# Mutations in a minibinder against a Planctomycetota universal stress protein

The target is a universal stress protein from a Planctomycetota bacterium, or possibly one domain of it.

Target sequence: MFSRILVPVDFSPKNERAIATAREMARGKPKGRVTLLHVIEPVEGEWDKELEGFYEKLESRAANEMTRLMESLGDGDFKAESVIVVGNRLKEIVQRAGDHDLVILSSHPIALDDPQRGGLTVSYRAAILAPCPVLLVK

Starting binder sequence: MSEKESAEKLLEFLKERYKDEPEKKKYIKKFEEYLDKGVKVVSYNPDTGEVELKYGDTSLTIPLEYLDYEIDDIVFLVEKLTKKDNKRRKERQ

Structure prediction before any mutation:
Amino acid sequence: MFSRILVPVDFSPKNERAIATAREMARGKPKGRVTLLHVIEPVEGEWDKELEGFYEKLESRAANEMTRLMESLGDGDFKAESVIVVGNRLKEIVQRAGDHDLVILSSHPIALDDPQRGGLTVSYRAAILAPCPVLLVK
Amino acid sequence: MSEKESAEKLLEFLKERYKDEPEKKKYIKKFEEYLDKGVKVVSYNPDTGEVELKYGDTSLTIPLEYLDYEIDDIVFLVEKLTKKDNKRRKERQ
């Protein structure tokens, strides 16, 4: 029974189907919880000082986008929450999956005839590494 | 894809993304001015979601999503890129 659901989001239109799926799975579960997670990845290298205020700006914009997604998720009989962090997207998803019983990921279909397939995407790699069941919504 | 083609595709993305926000055109123009001054778009990969910028010996790779929210971020980032390279060059002297 999936009652603690993690939904990583990047604010793209793909997230709409993942959020709808999470809502349907949590419907009618008063102890259920859906957590929307957005991870802001910092630039690589020695940029911390040059970009100090920049990540706060990105976090503020992400909060505005998250408000819209939280409204679309609704507030049925389950608890809805959101998390915005700066960090490594794959690590944040995999570590947080340990505290959830389902991760729902937005994904693109992978073309079978493309040797440089999107199989290295964060969604695909998170599905392999997560310590809980993962549902890829395509 | 060459650096010239990558810059053209990135500009196409920005122009389409902000086509309904005419007040943002000045930031696209300012970015074009930086390209004329030697900033390079080393790679633009919408499939992996990354853009690599370069000025002199300094590179900056950013997630493409940074630019999806505000166009003035590209100008801010390019300004920081050029200043960091200039500082490095000065320190080598």
């Amino acid at each position: 029974m999936f009652s603690r659901i993690l939904v990583p989001v990047d604010f793209s239109p793909k997230n709409e189907r993942a959020i709808a799926t999470a809502r349907e799975m949590a419907r009618g579960k008063p102890k259920g919880r859906v957590t929307l997670l957005h991870v802001i990845e910092p630039v690589e290298g020695e940029w911390d000082k040059e970009l100090e205020g920049f990540y706060e700006k990105l976090e503020s914009r992400a909060a505005n986008e998250m408000t819209r997604l939280m409204e679309s998720l609704g507030d049925g009989d389950f608890k809805a929450e959101s998390v915005i962090v700066v960090g490594n997207r794959l690590k944040e998803i995999v570590q947080r999956a340990g505290d959830h019983d389902l991760v729902i990921l937005s994904s693109h279909p992978i073309a079978l005839d493309d040797p440089q397939r999107g199989g290295l995407t964060v969604s695909y790699r998170a599905a392999i590494l997560a310590p809980c069941p993962v549902l890829l919504v395509k | 894809m060459s650096e010239k083609e990558s810059a053209e595709k990135l500009l196409e993305f920005l122009k389409e993304r902000y086509k309904d926000e005419p007040e943002k055109k000045k930031y696209i123009k300012k970015f074009e001015e930086y390209l004329d001054k030697g900033v390079k778009v080393v790679s633009y990969n919408p499939d992996t979601g990354e853009v690599e910028l370069k000025y002199g010996d300094t590179s900056l790779t950013i997630p493409l999503e940074y630019l999806d929210y505000e166009i003035d971020d590209i100008v801010f980032l390019v300004e920081k890129l050029t200043k960091k390279d200039n500082k490095r060059r000065k320190e080598r002297q």

Every structure and binding outcome here comes from prediction, and none from experiment.

1. The binder takes I62->T, E70->K and D73->E. I62 grazes target V43, E70 rests against target R61, and D73 lies on target F54 while forming salt bridges with K57 and R61. This mutant is a poorer predicted binder, so the starting design remains the incumbent. No reliable pose emerges to explain the loss, though a lysine near target R61 may be repelled.

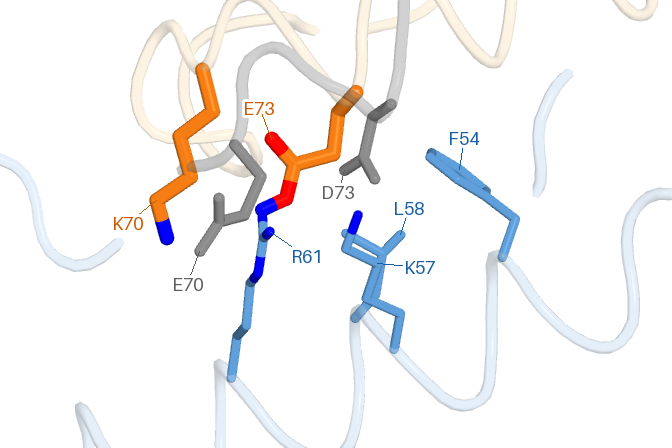
D73->E and E70->K beside target F54, K57, L58 and R61, with old side chains gray, new ones orange and target residues blue. Here and below, any dashes link polar atoms that lie close in one sampled model; the text counts only contacts that most of the models share.

2. The mutations are L60->M, T61->I and N86->L. On the binder's third strand, L60 touches target V43 and W47, and T61 brushes V43 and E44; N86 has no lasting contact. The result is a better predicted binder and becomes the incumbent. M60 keeps the leucine's partners, while I61 lies against target E44 and hydrogen-bonds to it backbone to backbone. Firmer strand pairing may help, but no mutation is tested alone.

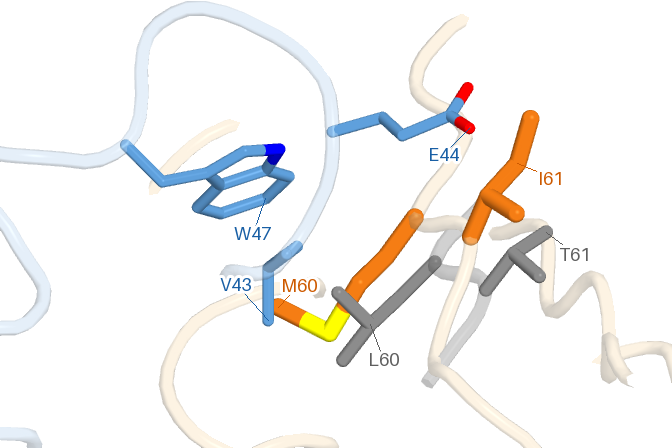
L60->M and T61->I with target V43, E44 and W47.

3. This mutant combines P63->Y, Y66->K and K84->R. P63 sits against target E41, and Y66 bonds to the E41 backbone and covers V43, F54 and L58. K84, on the third helix, touches target W47, bonds to the E46 backbone and pairs with E50. Predicted binding is about level, and the incumbent stays. In a shifted pose, Y63 hydrogen-bonds to target E44, R84 also reaches the G45 backbone, and K66 lands near the like-charged R89. Gains and losses may cancel.

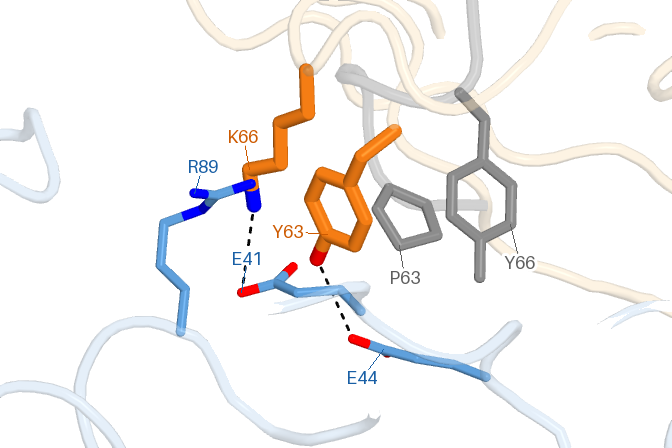
Y66->K and P63->Y near target E41, E44 and R89, with the old binder laid onto the new pose.

4. E12->R changes a first-helix residue with no lasting target contact, and K84->R replaces the lysine beside target E46, W47 and E50. Together they give a better predicted binder, the new incumbent. R84 keeps the backbone bond and salt bridge, and its flat guanidinium may suit the tryptophan ring. The pose shifts: binder Y66 leaves target F54 and L58 for R89, and binder D68 hydrogen-bonds to target H38. R12 makes no steady contact, but an indirect contribution remains possible.

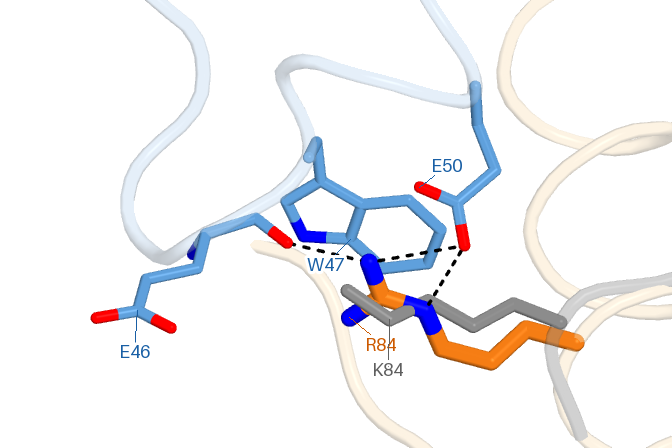
K84->R with target E46, W47 and E50.

5. Next come I61->T, Y66->G and E70->G. I61 pairs with target E44, Y66 touches E41 and R89, and E70 leans on R61. The mutant is neither a better nor a poorer predicted binder, and is set aside. T61 retains the backbone bond to target E44, so that bond does not require isoleucine. The glycines make little or no contact, suggesting that the side chains they replace are dispensable, although a new bond between binder S59 and target W47 may compensate.

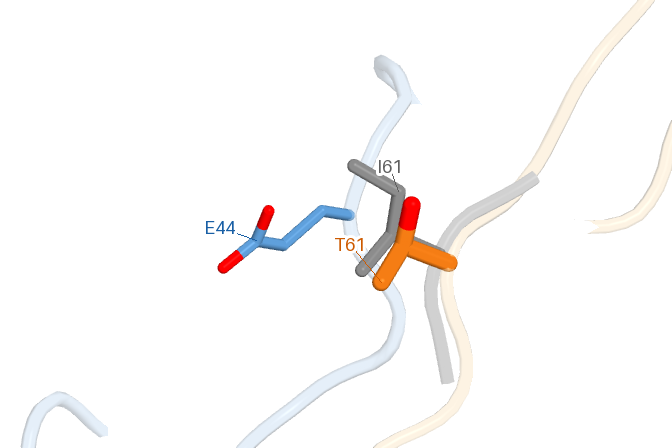
I61->T beside target E44.

6. Y66->E, D73->W and K80->H are made together. Y66 contacts target E41 and R89, D73 pairs with K57 and R61, and K80 skims W47, E50 and L51. A far poorer predicted binder results. W73 spreads over target F54, K57, L58 and R61 but cannot form salt bridges, a likely cost beside these basic residues. E66 pairs with target R89 but approaches the acidic E41, and H80 touches L51.

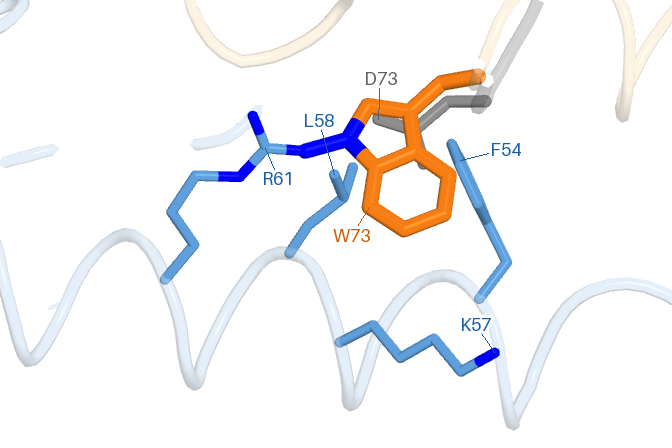
D73->W against target F54, K57, L58 and R61.

7. The binder receives D47->Y, M60->Q and L81->F. Its loop residue D47 forms a salt bridge with target R117, M60 contacts V43 and W47, and L81 also meets W47. This is a much poorer predicted binder than the incumbent. The pose moves, Q60 and F81 both leave target W47, and binder I61 loses its backbone bond to E44. Y47 touches target R117 without a charge to offer. Losing the nonpolar cover around the tryptophan plausibly matters.

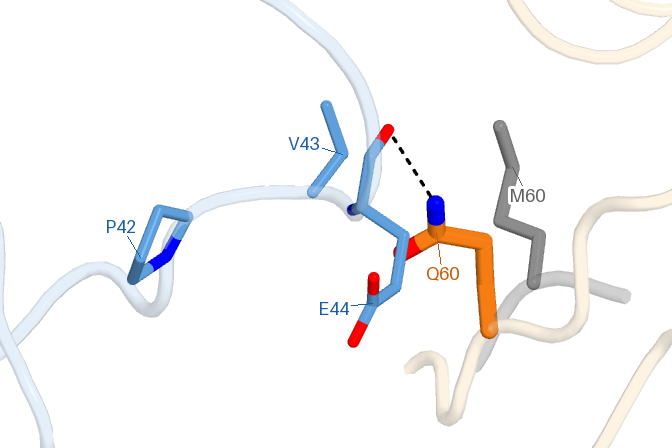
M60->Q near target P42, V43 and E44, with the old binder laid onto the new pose.

8. Here the mutations are P63->Y, Y66->E and R84->M. P63 rests on target E41 and P42, Y66 on E41 and R89, and R84 engages E46, W47 and E50. The combination is a far poorer predicted binder. M84 still touches target W47 and E50 but loses the salt bridge and backbone bond, while E66 sits beside the acidic D10. Either could be costly. Y63 hydrogen-bonds to target E44, as it did in the neutral mutant 3.

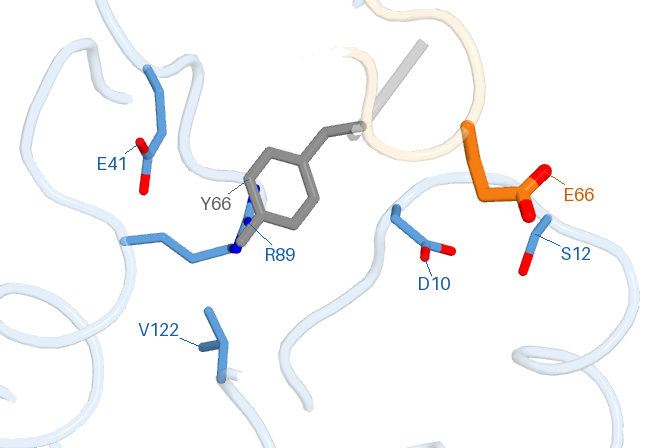
Y66->E among target D10, S12, E41, R89 and V122.

9. This mutant carries I61->R, D73->E and R84->T. I61 pairs with the target E44 backbone, D73 with K57 and R61, and R84 with E50. It ranks as a much poorer predicted binder. In the shifted pose, binder R61 loses the backbone bond, E73 pairs only with target K57, and T84 retains only its W47 contact. Polar contacts weaken at every mutated site, so the blame cannot be divided.

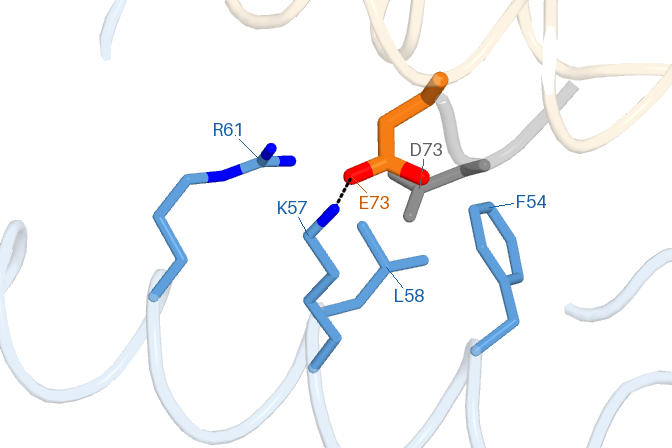
D73->E with target F54, K57, L58 and R61.

10. P63->K, F76->I and R84->K alter residues that touch target E41 and P42, F54, and E46, W47 and E50, respectively. The mutant is a poorer predicted binder. Yet K63 forms salt bridges with target E41 and E44, I76 still meets F54, and K84 keeps the arginine's polar contacts. These local contacts do not explain the decline, though binder Y69 does lose its hold on target V43.

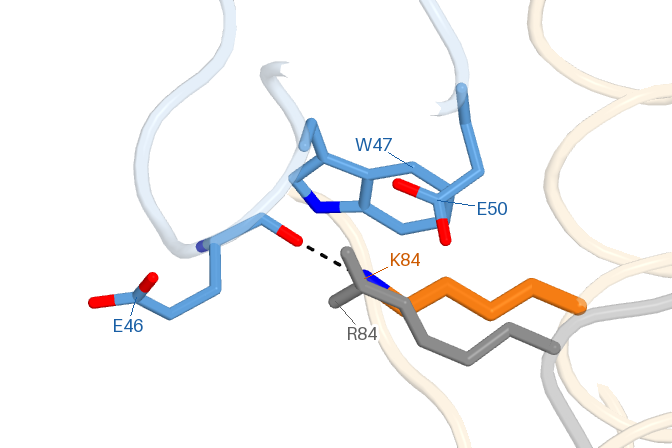
R84->K beside target E46, W47 and E50.

11. The binder takes E50->D, E70->K and K80->R. Its E50, on the second strand, lies near the like-charged target E44; E70 touches target R61, and K80 grazes W47, E50 and L51. The outcome is a far poorer predicted binder. D50 leaves the repulsion in place, R80 remains peripheral, and K70 moves to target L58. The pose shifts and binder D68 lets go of target H38, perhaps because the new lysine unsettles their shared loop.

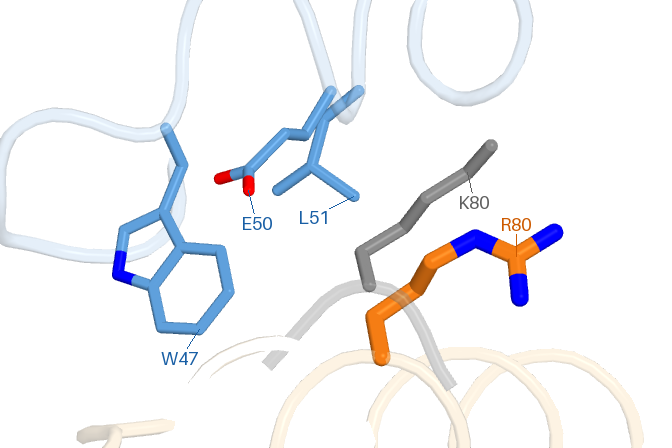
K80->R near target W47, E50 and L51.

12. P63->F replaces the proline against target E41 and P42, and E70->D shortens the acid against target R61. This pair makes a poorer predicted binder. F63 lies on target E41 and E44, D70 hardly reaches R61, and binder T58 loses contact with target W47. Since glycine is tolerated at 70 in mutant 5, and tyrosine at 63 in mutant 3, size alone is an unconvincing explanation.

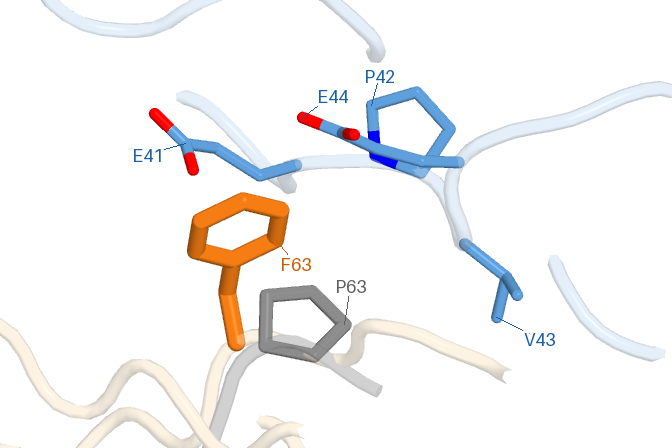
P63->F with target E41, P42, V43 and E44.

13. The mutations are E50->K, L67->R and D85->E. Binder E50 sits near target E44, while L67 and D85 have no lasting contact. This mutant is a better predicted binder and takes over as the incumbent. K50 turns a repulsion into a salt bridge with target E44, and binder S59 gains a backbone hydrogen bond to target W47. R67 and E85 make no steady contact, so the charge reversal is the likeliest cause, though it is not isolated.

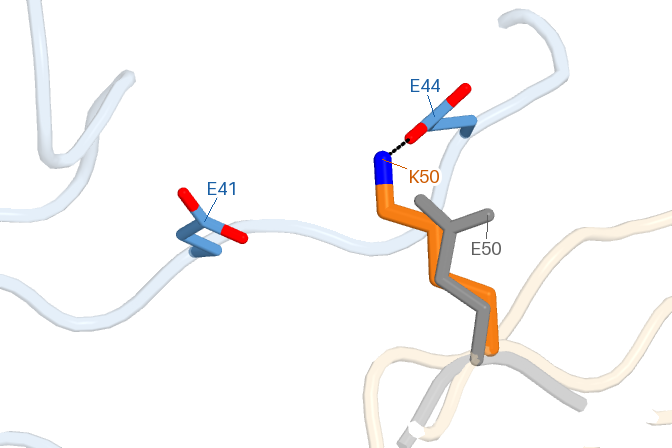
E50->K near target E41 and E44.

14. M60->F, D68->T and E70->D come together. M60 contacts target V43 and W47, and E70 brushes R61. D68 touches target I40, hydrogen-bonds to H38 and R61, and forms a salt bridge with R89. The mutant proves a much poorer predicted binder. T68 keeps the hydrogen bonds but loses the salt bridge, and D70 stays marginal. F60 keeps its partners, yet binder T58 and S59 release target W47, possibly displaced by the rigid ring.

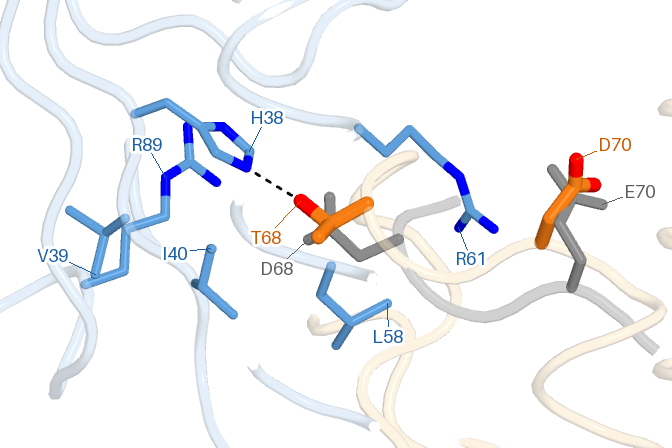
D68->T and E70->D among target H38, V39, I40, L58, R61 and R89.

15. This mutant has S59->A, Y69->K and D73->R. S59 bonds to target W47, and D73 pairs with K57 and R61. Y69 covers target V43, F54 and L58 and bonds to the E41 and V43 backbone. It is a far poorer predicted binder. The binder docks differently, with A59 at target L136, R73 at F2 and D101, and K69 without a steady partner. Removing the aromatic anchor while facing basic residues with arginine probably disfavors the original site.

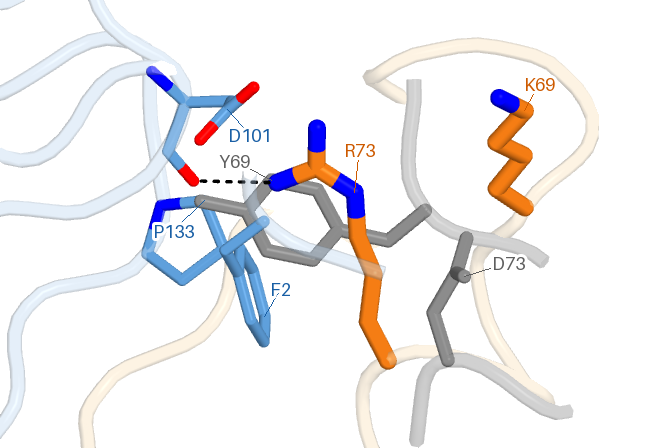
Y69->K and D73->R with target F2, D101 and P133, the old binder laid onto the new pose.

16. The binder takes D68->H, L81->W and R84->L. D68 engages target H38, I40, R61 and R89, L81 touches W47, and R84 engages E46, W47 and E50. The result is a much poorer predicted binder. H68 still touches target H38 and I40, and W81 and L84 touch W47, but the hydrogen bonds and salt bridges at 68 and 84 vanish. Packing alone apparently cannot replace them.

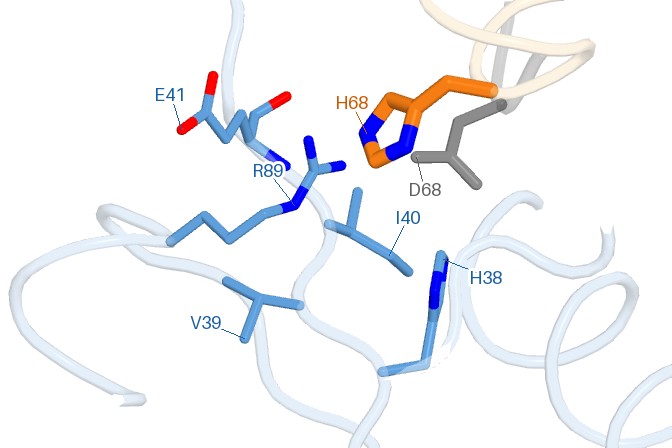
D68->H among target H38, V39, I40, E41 and R89.

The best design is mutant 13, a far better predicted binder than the start, with a confidently modelled interface. It carries E12->R, E50->K, L60->M, T61->I, L67->R, K84->R, D85->E and N86->L.

Final binder sequence: MSEKESAEKLLRFLKERYKDEPEKKKYIKKFEEYLDKGVKVVSYNPDTGKVELKYGDTSMIIPLEYRDYEIDDIVFLVEKLTKRELKRRKERQ

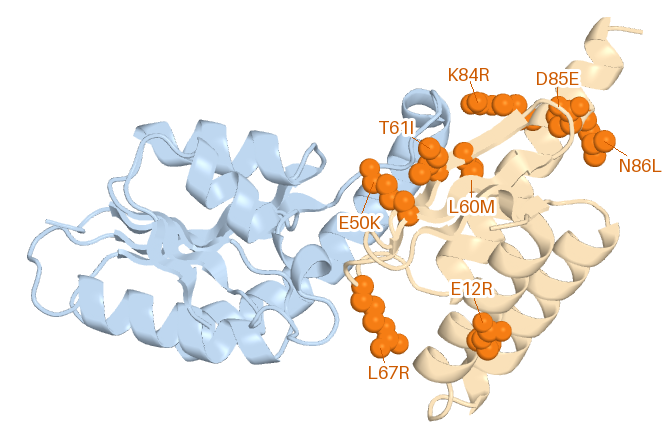
The final complex, with the target pale blue, the binder pale orange and side chains that differ from the start as orange spheres.

The predictions favor nonpolar cover over target V43, W47, L51, F54 and L58, supplied by binder M60, Y69, F76, L77 and L81, with the backbone at binder 61 paired to target E44. Around this patch they favor complementary charges: binder K50 for target E44, R84 for target E50, D68 for R89 and H38, D73 for K57 and R61, and D47 for R117. Binder positions 66 and 70 appear to need little bulk.

The predictions disfavor mutants that remove the aspartate at binder 68 or 73, lose the positive charge at 84 or the ring at 69, or put glutamate at 66 or lysine at 70. Glutamine or phenylalanine at 60 and aromatics at 81 also appear only in poorer predicted binders. Because every mutation comes with others, these preferences remain inferences from combinations.